# Nanobody design against a Fis family transcriptional regulator

The target was a Fis family transcriptional regulator from Burkholderiaceae, or possibly one domain of it: MNLQLAGAWLEREHVGFSDIQRFATQCRDGARSAGRESAALVLLGGRAAAFSERYEGVAVSTDVVDEFLADLRKETQVLLDASKSGDDSFLSALNAFATRIAPDLV

The starting nanobody, numbered sequentially along its chain rather than by an antibody scheme, was: QVQLVESGGGLVRTGGSLRLSCAASGSTKYLSGMKWYRQAPGLQREWIATIGTSGLVRYASSVEGRFTGSRENEETVYLYLNNLEPEDTAVYYCEVLDYATGEKYWGQGTQVTVSS

The predicted pose of the binder on its target:
């Protein structure tokens, strides 16, 4: 998994709640060899894992899942676009994302 | 940079209806869902609805069943206020997060006044 593949993965048809845990696992595994993108994949994986763990064993509506996926797609696209714009842009995007999601990762 | 403009407020009688709109301009490619708040005089701002990027709407219990949110596009959302009561009198604000910067933006608000 790299950022481009993460973005493509999230754009697939019929991505649902059970797929969010798989996404988290693939991001975490991909981060081990993702070089410059490793921090982004750790953060995306952590974001997805936190959502999956929060609703594990709890009935969650498809609407809640679909809204989370819509947000995650936008967050991933920000990181991917910033990674293509240069190191300063990428660092800024990483820090903005990390700062916003940090409370949720506990 | 993002600017939000609320509109559609006004004076209505009890039982009346209004449509509020929130329009975003500027760097709108990476916006979050838009949230509606209201603030009555002397009170704290109260969250009342969130209109998600997918078009999903969530409501506070105080307005559920009377208010309806919808999304026109990435930059514009509506809040339909039905069966208005004097307790709904407030300035109504929208808020959005820019995922690219992590910064939140507010509009200047639109006044809703409900008379007996």
């Amino acid at each position: 998994m790299n950022l481009q593949l993460a973005g493509a993965w999230l754009e697939r048809e019929h991505v649902g709640f059970s797929d969010i845990q798989r996404f988290a696992t693939q991001c975490r595994d991909g981060a081990r060899s993702a070089g410059r993108e490793s921090a982004a994949l750790v953060l995306l994986g952590g974001r997805a894992a936190a959502f999956s763990e929060r609703y594990e064993g709890v009935a969650v509506s498809t609407d809640v899942v679909d809204e989370f996926l819509a947000d995650l797609r936008k967050e991933t696209q920000v990181l991917l676009d910033a990674s293509k714009s240069g190191d300063d842009s990428f660092l800024s995007a990483l820090n903005a994302f990390a700062t916003r999601i940090a409370p949720d990762l506990v | 940079q993002v600017q939000l403009v609320e509109s559609g407020g006004g004076l209505v009688r009890t039982g009346g209806s209004l449509r509020l709109s929130c329009a975003a301009s500027g760097s709108t490619k990476y916006l979050s869902g838009m949230k509606w708040y209201r603030q009555a005089p002397g009170l704290q701002r109260e969250w009342i609805a969130t209109i998600g990027t997918s078009g999903l709407v969530r409501y506070a219990s105080s307005v559920e069943g009377r208010f309806t949110g919808s999304r026109e596009n990435e930059e514009t959302v509506y809040l339909y206020l039905n069966n208005l009561e004097p307790e709904d009198t407030a300035v109504y604000y929208c808020e959005v997060l820019d995922y690219a910067t992590g910064e939140k933006y507010w509009g200047q608000g639109t006044q809703v006044t409900v008379s007996s």

Every structure, and every gain, loss or lack of change described here, was estimated by computation rather than measured.

## The binding loops along the target's helices

The first mutant combined T53G and S54D in CDR2 of the starting design, which served as the reference. Both original residues hydrogen bonded to the target's E67, partly through backbone, and T53 also rested against the target's K74. The pair was computed to be unfavorable, and the model could not place the mutant reliably. An aspartate beside E67 may have been repelled, and glycine may have loosened the loop, but the two effects could not be separated.

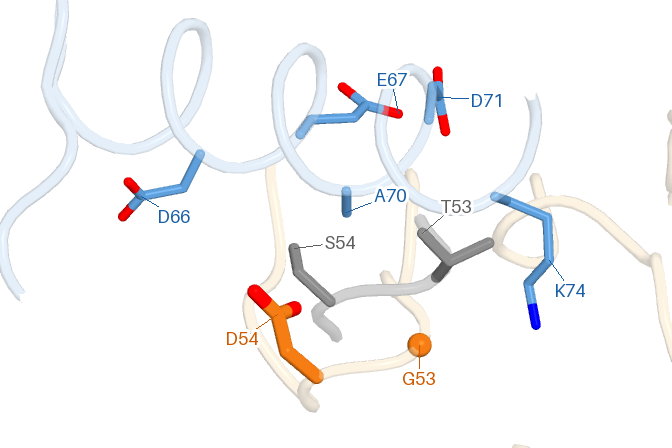
T53G and S54D near the target's D66, E67, A70, D71 and K74, with old side chains in gray, new ones in orange and target residues in blue. These views use one predicted model apiece and draw its polar contacts as dashes; a bond that most other predictions lack is treated as absent in the text.

In CDR3, Y99H was paired with G102W. The binder's Y99 hydrogen bonded to the target's D71 and lay against D71, K74, E75 and R100, while G102 only grazed the target's A96. This mutant was a poorer predicted binder, with no dependable binding mode. Histidine may have been too short to replace the tyrosine, or tryptophan too bulky for a glycine's place.

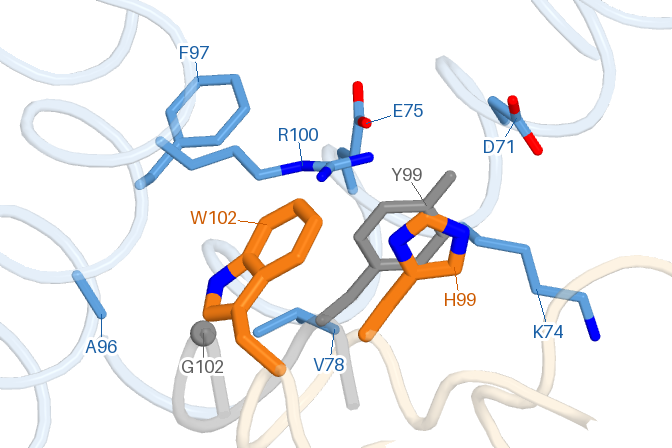
Y99H and G102W with the target's D71, K74, E75, A96 and R100.

L31M altered a CDR1 residue that made a backbone hydrogen bond to the target's K74. The prediction was essentially unchanged. M31 kept only faint contact with K74, and the side chain here probably contributed little to the interface.

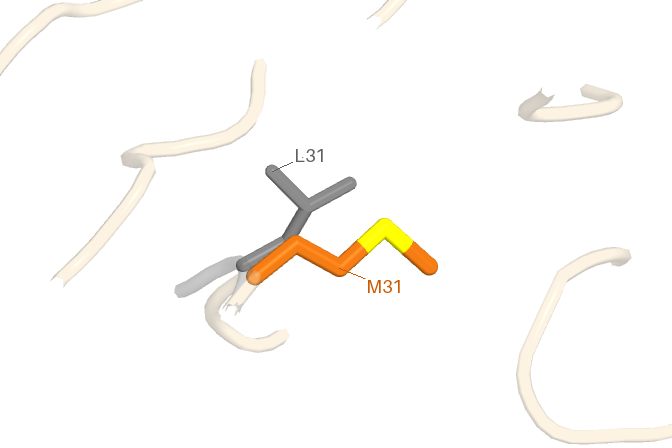
L31M, with no target residue near enough to be drawn.

S54N replaced the CDR2 serine that hydrogen bonded to the target's E67. The mutation was computed to be neutral. N54 leaned on the target's A70 instead, and the binder's K29 and Y30 gained contacts with the target's K74 and D81, respectively. Meanwhile the binder's L56 left the target's D63, and its framework residue E74 lost a salt bridge to the target's K74. These gains and losses may have cancelled.

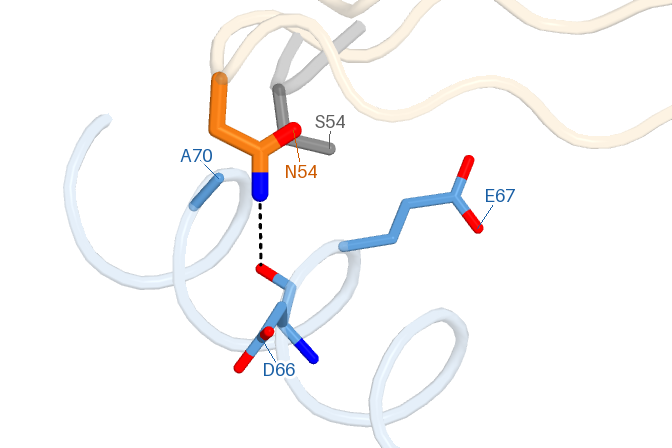
S54N beside the target's D66, E67 and A70.

## Around the target's D81, R100 and E67

Y30N changed the CDR1 tyrosine that covered the target's Q77 and V78 and hydrogen bonded to its D81. By the model, this mutant was less likely to bind, and its position on the target was uncertain. Asparagine can form hydrogen bonds, but it probably lacked the reach and broad ring surface to serve all of these partners.

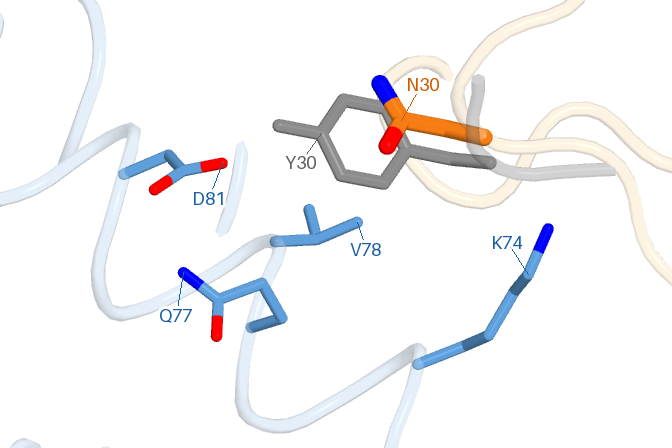
Y30N facing the target's K74, Q77, V78 and D81.

Another mutant carried Y30K and Y99V, replacing the tyrosine at the target's Q77, V78 and D81 along with the one among its D71, K74, E75 and R100. It came out far behind in the prediction, and no trustworthy complex emerged. Losing both aromatic rings plausibly removed much of the contact surface, although this mutant alone could not show which loss mattered more.

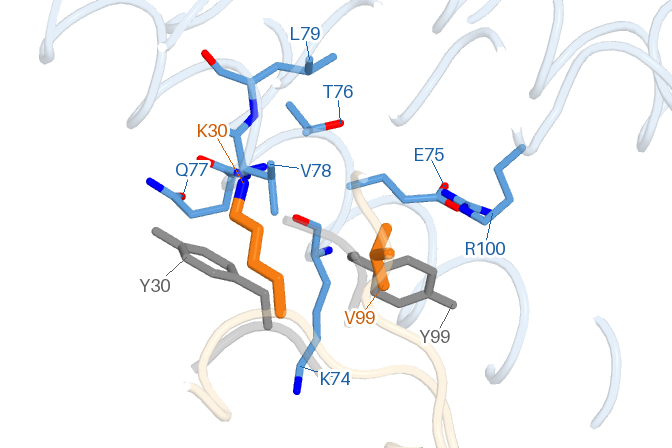
Y30K and Y99V laid onto the reference pose, near the target's K74, E75, Q77, V78 and R100.

In CDR3, L97M exchanged a leucine that rested on the target's R100. It came out level with the reference in the prediction. M97 made the same contact, suggesting that either nonpolar side chain could lie along the arginine.

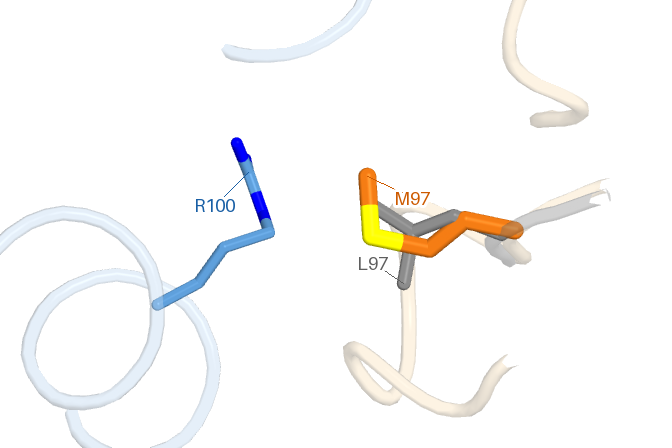
L97M next to the target's R100.

K29S removed the CDR1 lysine that formed a salt bridge with the target's D81. The model found this mutant about as likely to bind as the reference. S29 merely brushed the target's K74, while the binder's Y30 settled against D81. The tyrosine may have compensated, or the salt bridge may have been worth little, as is common for charge pairs exposed to water.

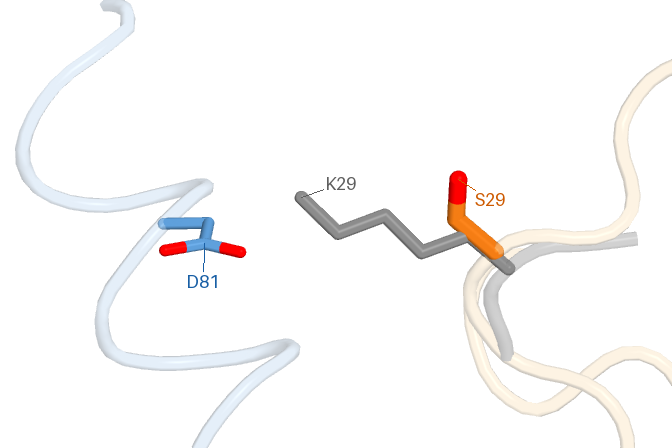
K29S near the target's D81.

G52R put an arginine in place of a CDR2 glycine that had marginal contact with the target's E67. The mutation was predicted to destabilize the complex, and the binder's placement became unreliable. A positive charge might seem suited to this acidic patch, but the position probably had too little room for so large a residue.

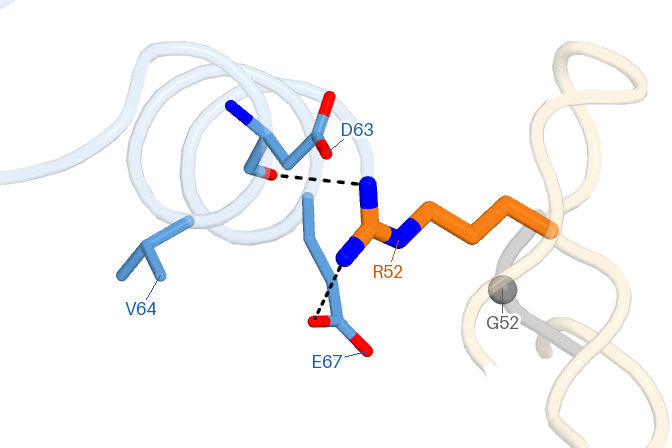
G52R with the target's D63, V64 and E67.

## CDR3 at R100 and the contacts of the other loops

R58K and L97P were tested together. The binder's R58, in CDR2, hardly reached the target's V64, while L97 lay against the target's R100. The combination made no appreciable difference to the prediction. Neither new residue held a consistent contact with the target, and the binder's L56 lost its contact with the target's D63. These interactions therefore seemed dispensable in the starting design.

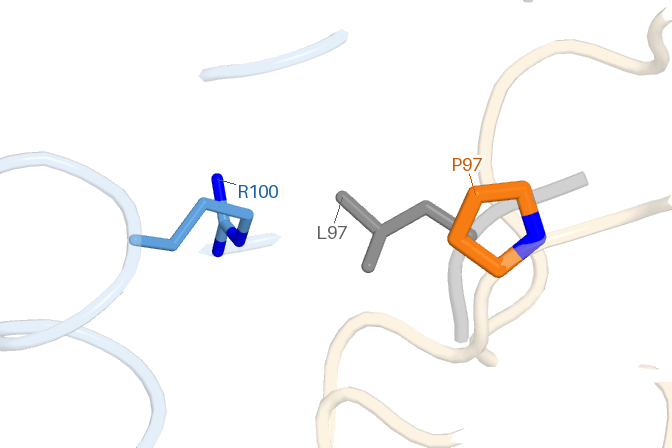
L97P beside the target's R100.

L97I swapped the leucine on the target's R100 for its isomer. This mutant was a better predicted binder and became the reference. I97 still rested on R100, so the contacts did not explain the gain. Isoleucine branches closer to the backbone and may have subtly changed the shape of CDR3.

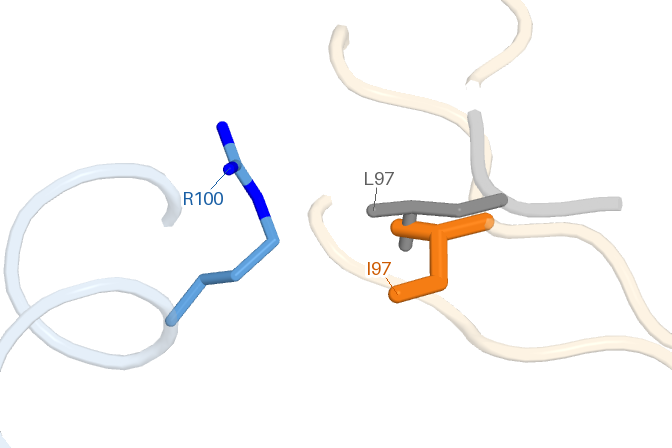
L97I alongside the target's R100.

On this background, Y30E was combined with I97V. The binder's Y30 lay on the target's V78 and hydrogen bonded to D81, and I97 touched the target's R100. The pair was computed to be strongly unfavorable, and the model settled on no convincing arrangement. Glutamate removed the ring and brought a negative charge toward D81, a plausible cause, though the smaller valine could also have contributed.

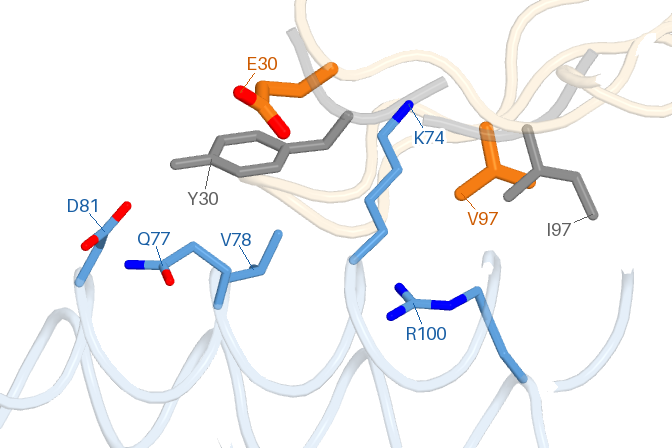
Y30E and I97V with the target's K74, Q77, V78, D81 and R100.

Y30K was then made alone, again replacing the tyrosine that contacted the target's V78 and D81. By the model, it was much less likely to bind, and it could not be positioned with any certainty. Lysine could in principle pair with D81, yet this mutation was enough to cause a large predicted loss. Together with Y30N, it suggested that the site depended on the shape and surface of tyrosine, which a polar or charged group could not replace.

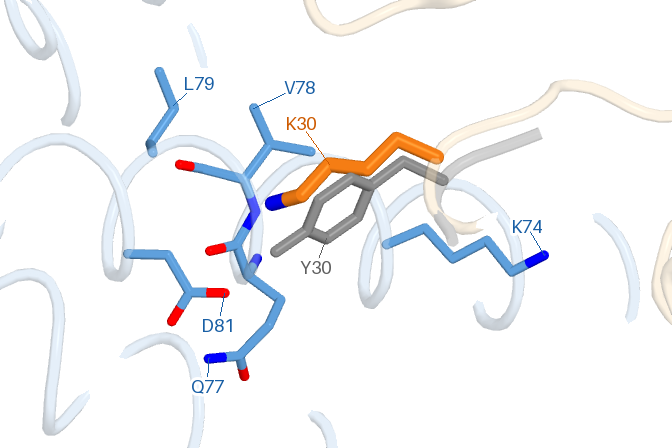
Y30K laid onto the reference pose, near the target's K74, Q77, V78 and D81.

## CDR2 at E67 and the loops around A96 and V78

S54R changed a CDR2 serine that, in the I97 reference, only skimmed the target's E67 and A70. The mutation was predicted to stabilize the complex greatly, and this mutant became the reference. R54 lay against E67 and A70 and formed a backbone hydrogen bond with E67. The binder's T53, G55 and L56 gained backbone hydrogen bonds to E67 as well.

The long side chain probably helped seat the loop around this glutamate, which the shorter asparagine had not done. Its positive charge may also have suited the acidic surroundings, although no salt bridge from R54 appeared. The contrast with G52R showed how much the exact position of an arginine mattered in the predictions.

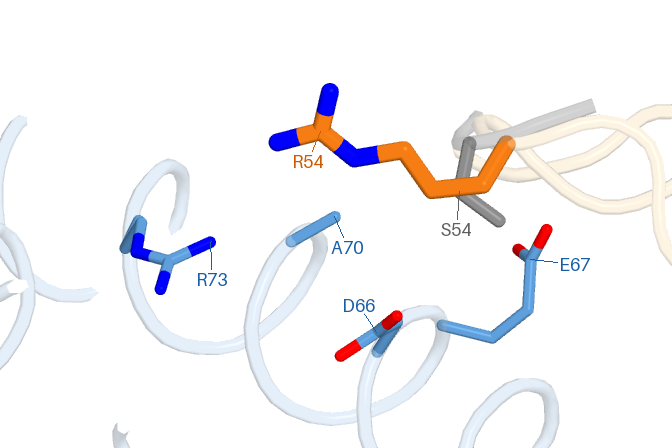
S54R among the target's D66, E67, A70 and R73.

With R54 in place, I97L restored the original leucine and G102N added a side chain further along CDR3. Beforehand, I97 rested on the target's R100, and G102 scarcely met its A96. The mutant came out ahead in the prediction and was carried forward as the reference, with both mutations.

N102 lay against A96, hydrogen bonded to its backbone and also hydrogen bonded to R100, which L97 now touched only lightly. Elsewhere, the binder's K29 regained its salt bridge with the target's D81, and the binder's A100 met the target's V78. An amide can donate to a backbone carbonyl and accept from an arginine, making N102 a plausible source of the gain, but it was never tested alone.

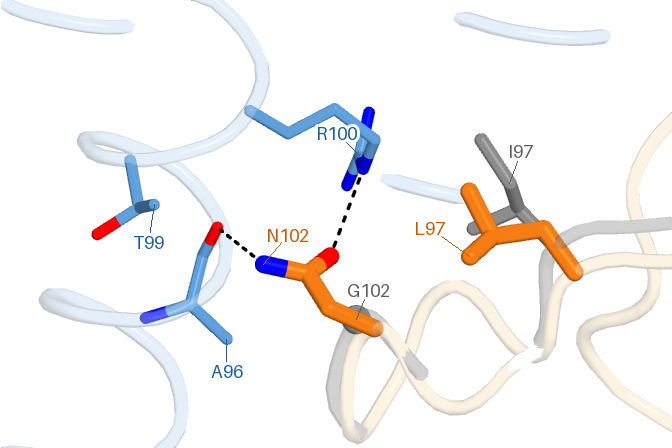
I97L and G102N near the target's A96, T99 and R100.

G55I replaced a CDR2 glycine that made a backbone hydrogen bond with the target's E67. It was computed to be unfavorable. I55 contacted the target's D63 instead, while the binder's R54 no longer lay against E67 and L56 lost its backbone hydrogen bond to it. Glycine can adopt backbone angles that are difficult for isoleucine, so the mutation probably distorted the turn around E67.

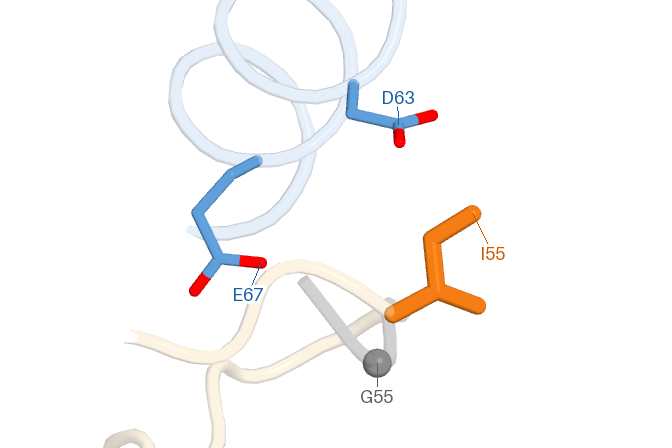
G55I beside the target's D63 and E67.

Y30G and L97G removed the tyrosine side chain at the target's Q77, V78 and D81 and the leucine side chain that grazed its R100. This mutant fell behind the reference in the prediction. G30 made only slight contact with the target's K74 and V78, and G97 had no lasting partner. The binder's L56, Y99 and A100 also lost contact with the target's D63, D71 and V78, respectively. Earlier mutants made the missing tyrosine the likelier cause, although added flexibility in CDR3 could not be excluded.

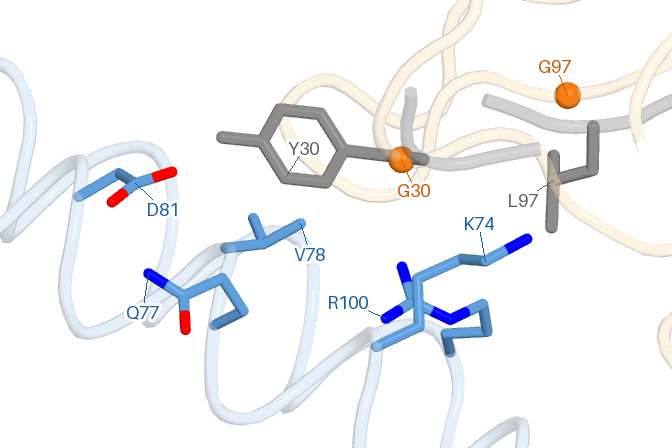
Y30G and L97G with the target's K74, Q77, V78, D81 and R100.

## The interface as a whole

The best design overall was the reference reached with I97L and G102N. Because position 97 had returned to leucine, it differed from the start only by S54R and G102N. It was a far better predicted binder than the starting design, and its interface was modelled with confidence.

Its sequence was: QVQLVESGGGLVRTGGSLRLSCAASGSTKYLSGMKWYRQAPGLQREWIATIGTRGLVRYASSVEGRFTGSRENEETVYLYLNNLEPEDTAVYYCEVLDYATNEKYWGQGTQVTVSS

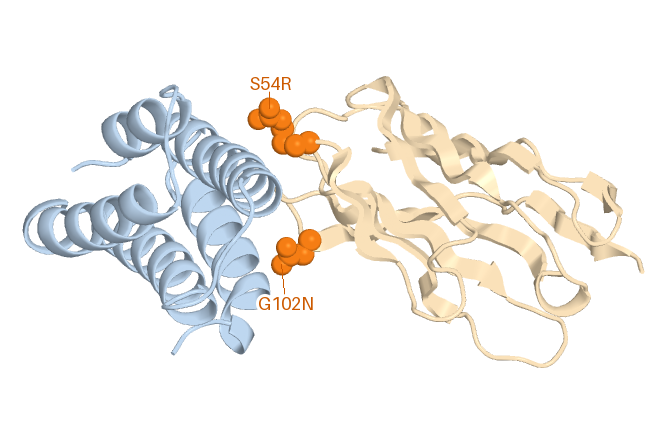
The whole final complex, with the target in pale blue, the binder in pale orange and the side chains that differ from the start as orange spheres.

The predictions favored a binder that met the target's helices with all three loops. In CDR1, they favored tyrosine at position 30, covering the target's Q77 and V78 and hydrogen bonding to D81. In CDR2, they favored a turn from T53 to L56 that gripped the target's E67 through backbone hydrogen bonds, with a long arginine at 54 and glycine at 52 and 55.

In CDR3, the favored design kept Y99 among the target's D71, K74, E75 and R100, and placed a small amide, N102, at the target's A96 and R100. The evidence for both came from paired mutations and was less direct. Binder positions 29 and 31 tolerated the substitutions tried, and position 97 accepted several nonpolar residues, with isoleucine ahead of leucine in the starting background.

The predictions argued against shortening Y30 or replacing it with a charged residue, and against large side chains at binder positions 52 and 55. More tentatively, they disfavored replacing Y99, putting tryptophan at 102, or placing acidic residues next to the target's E67 and D81.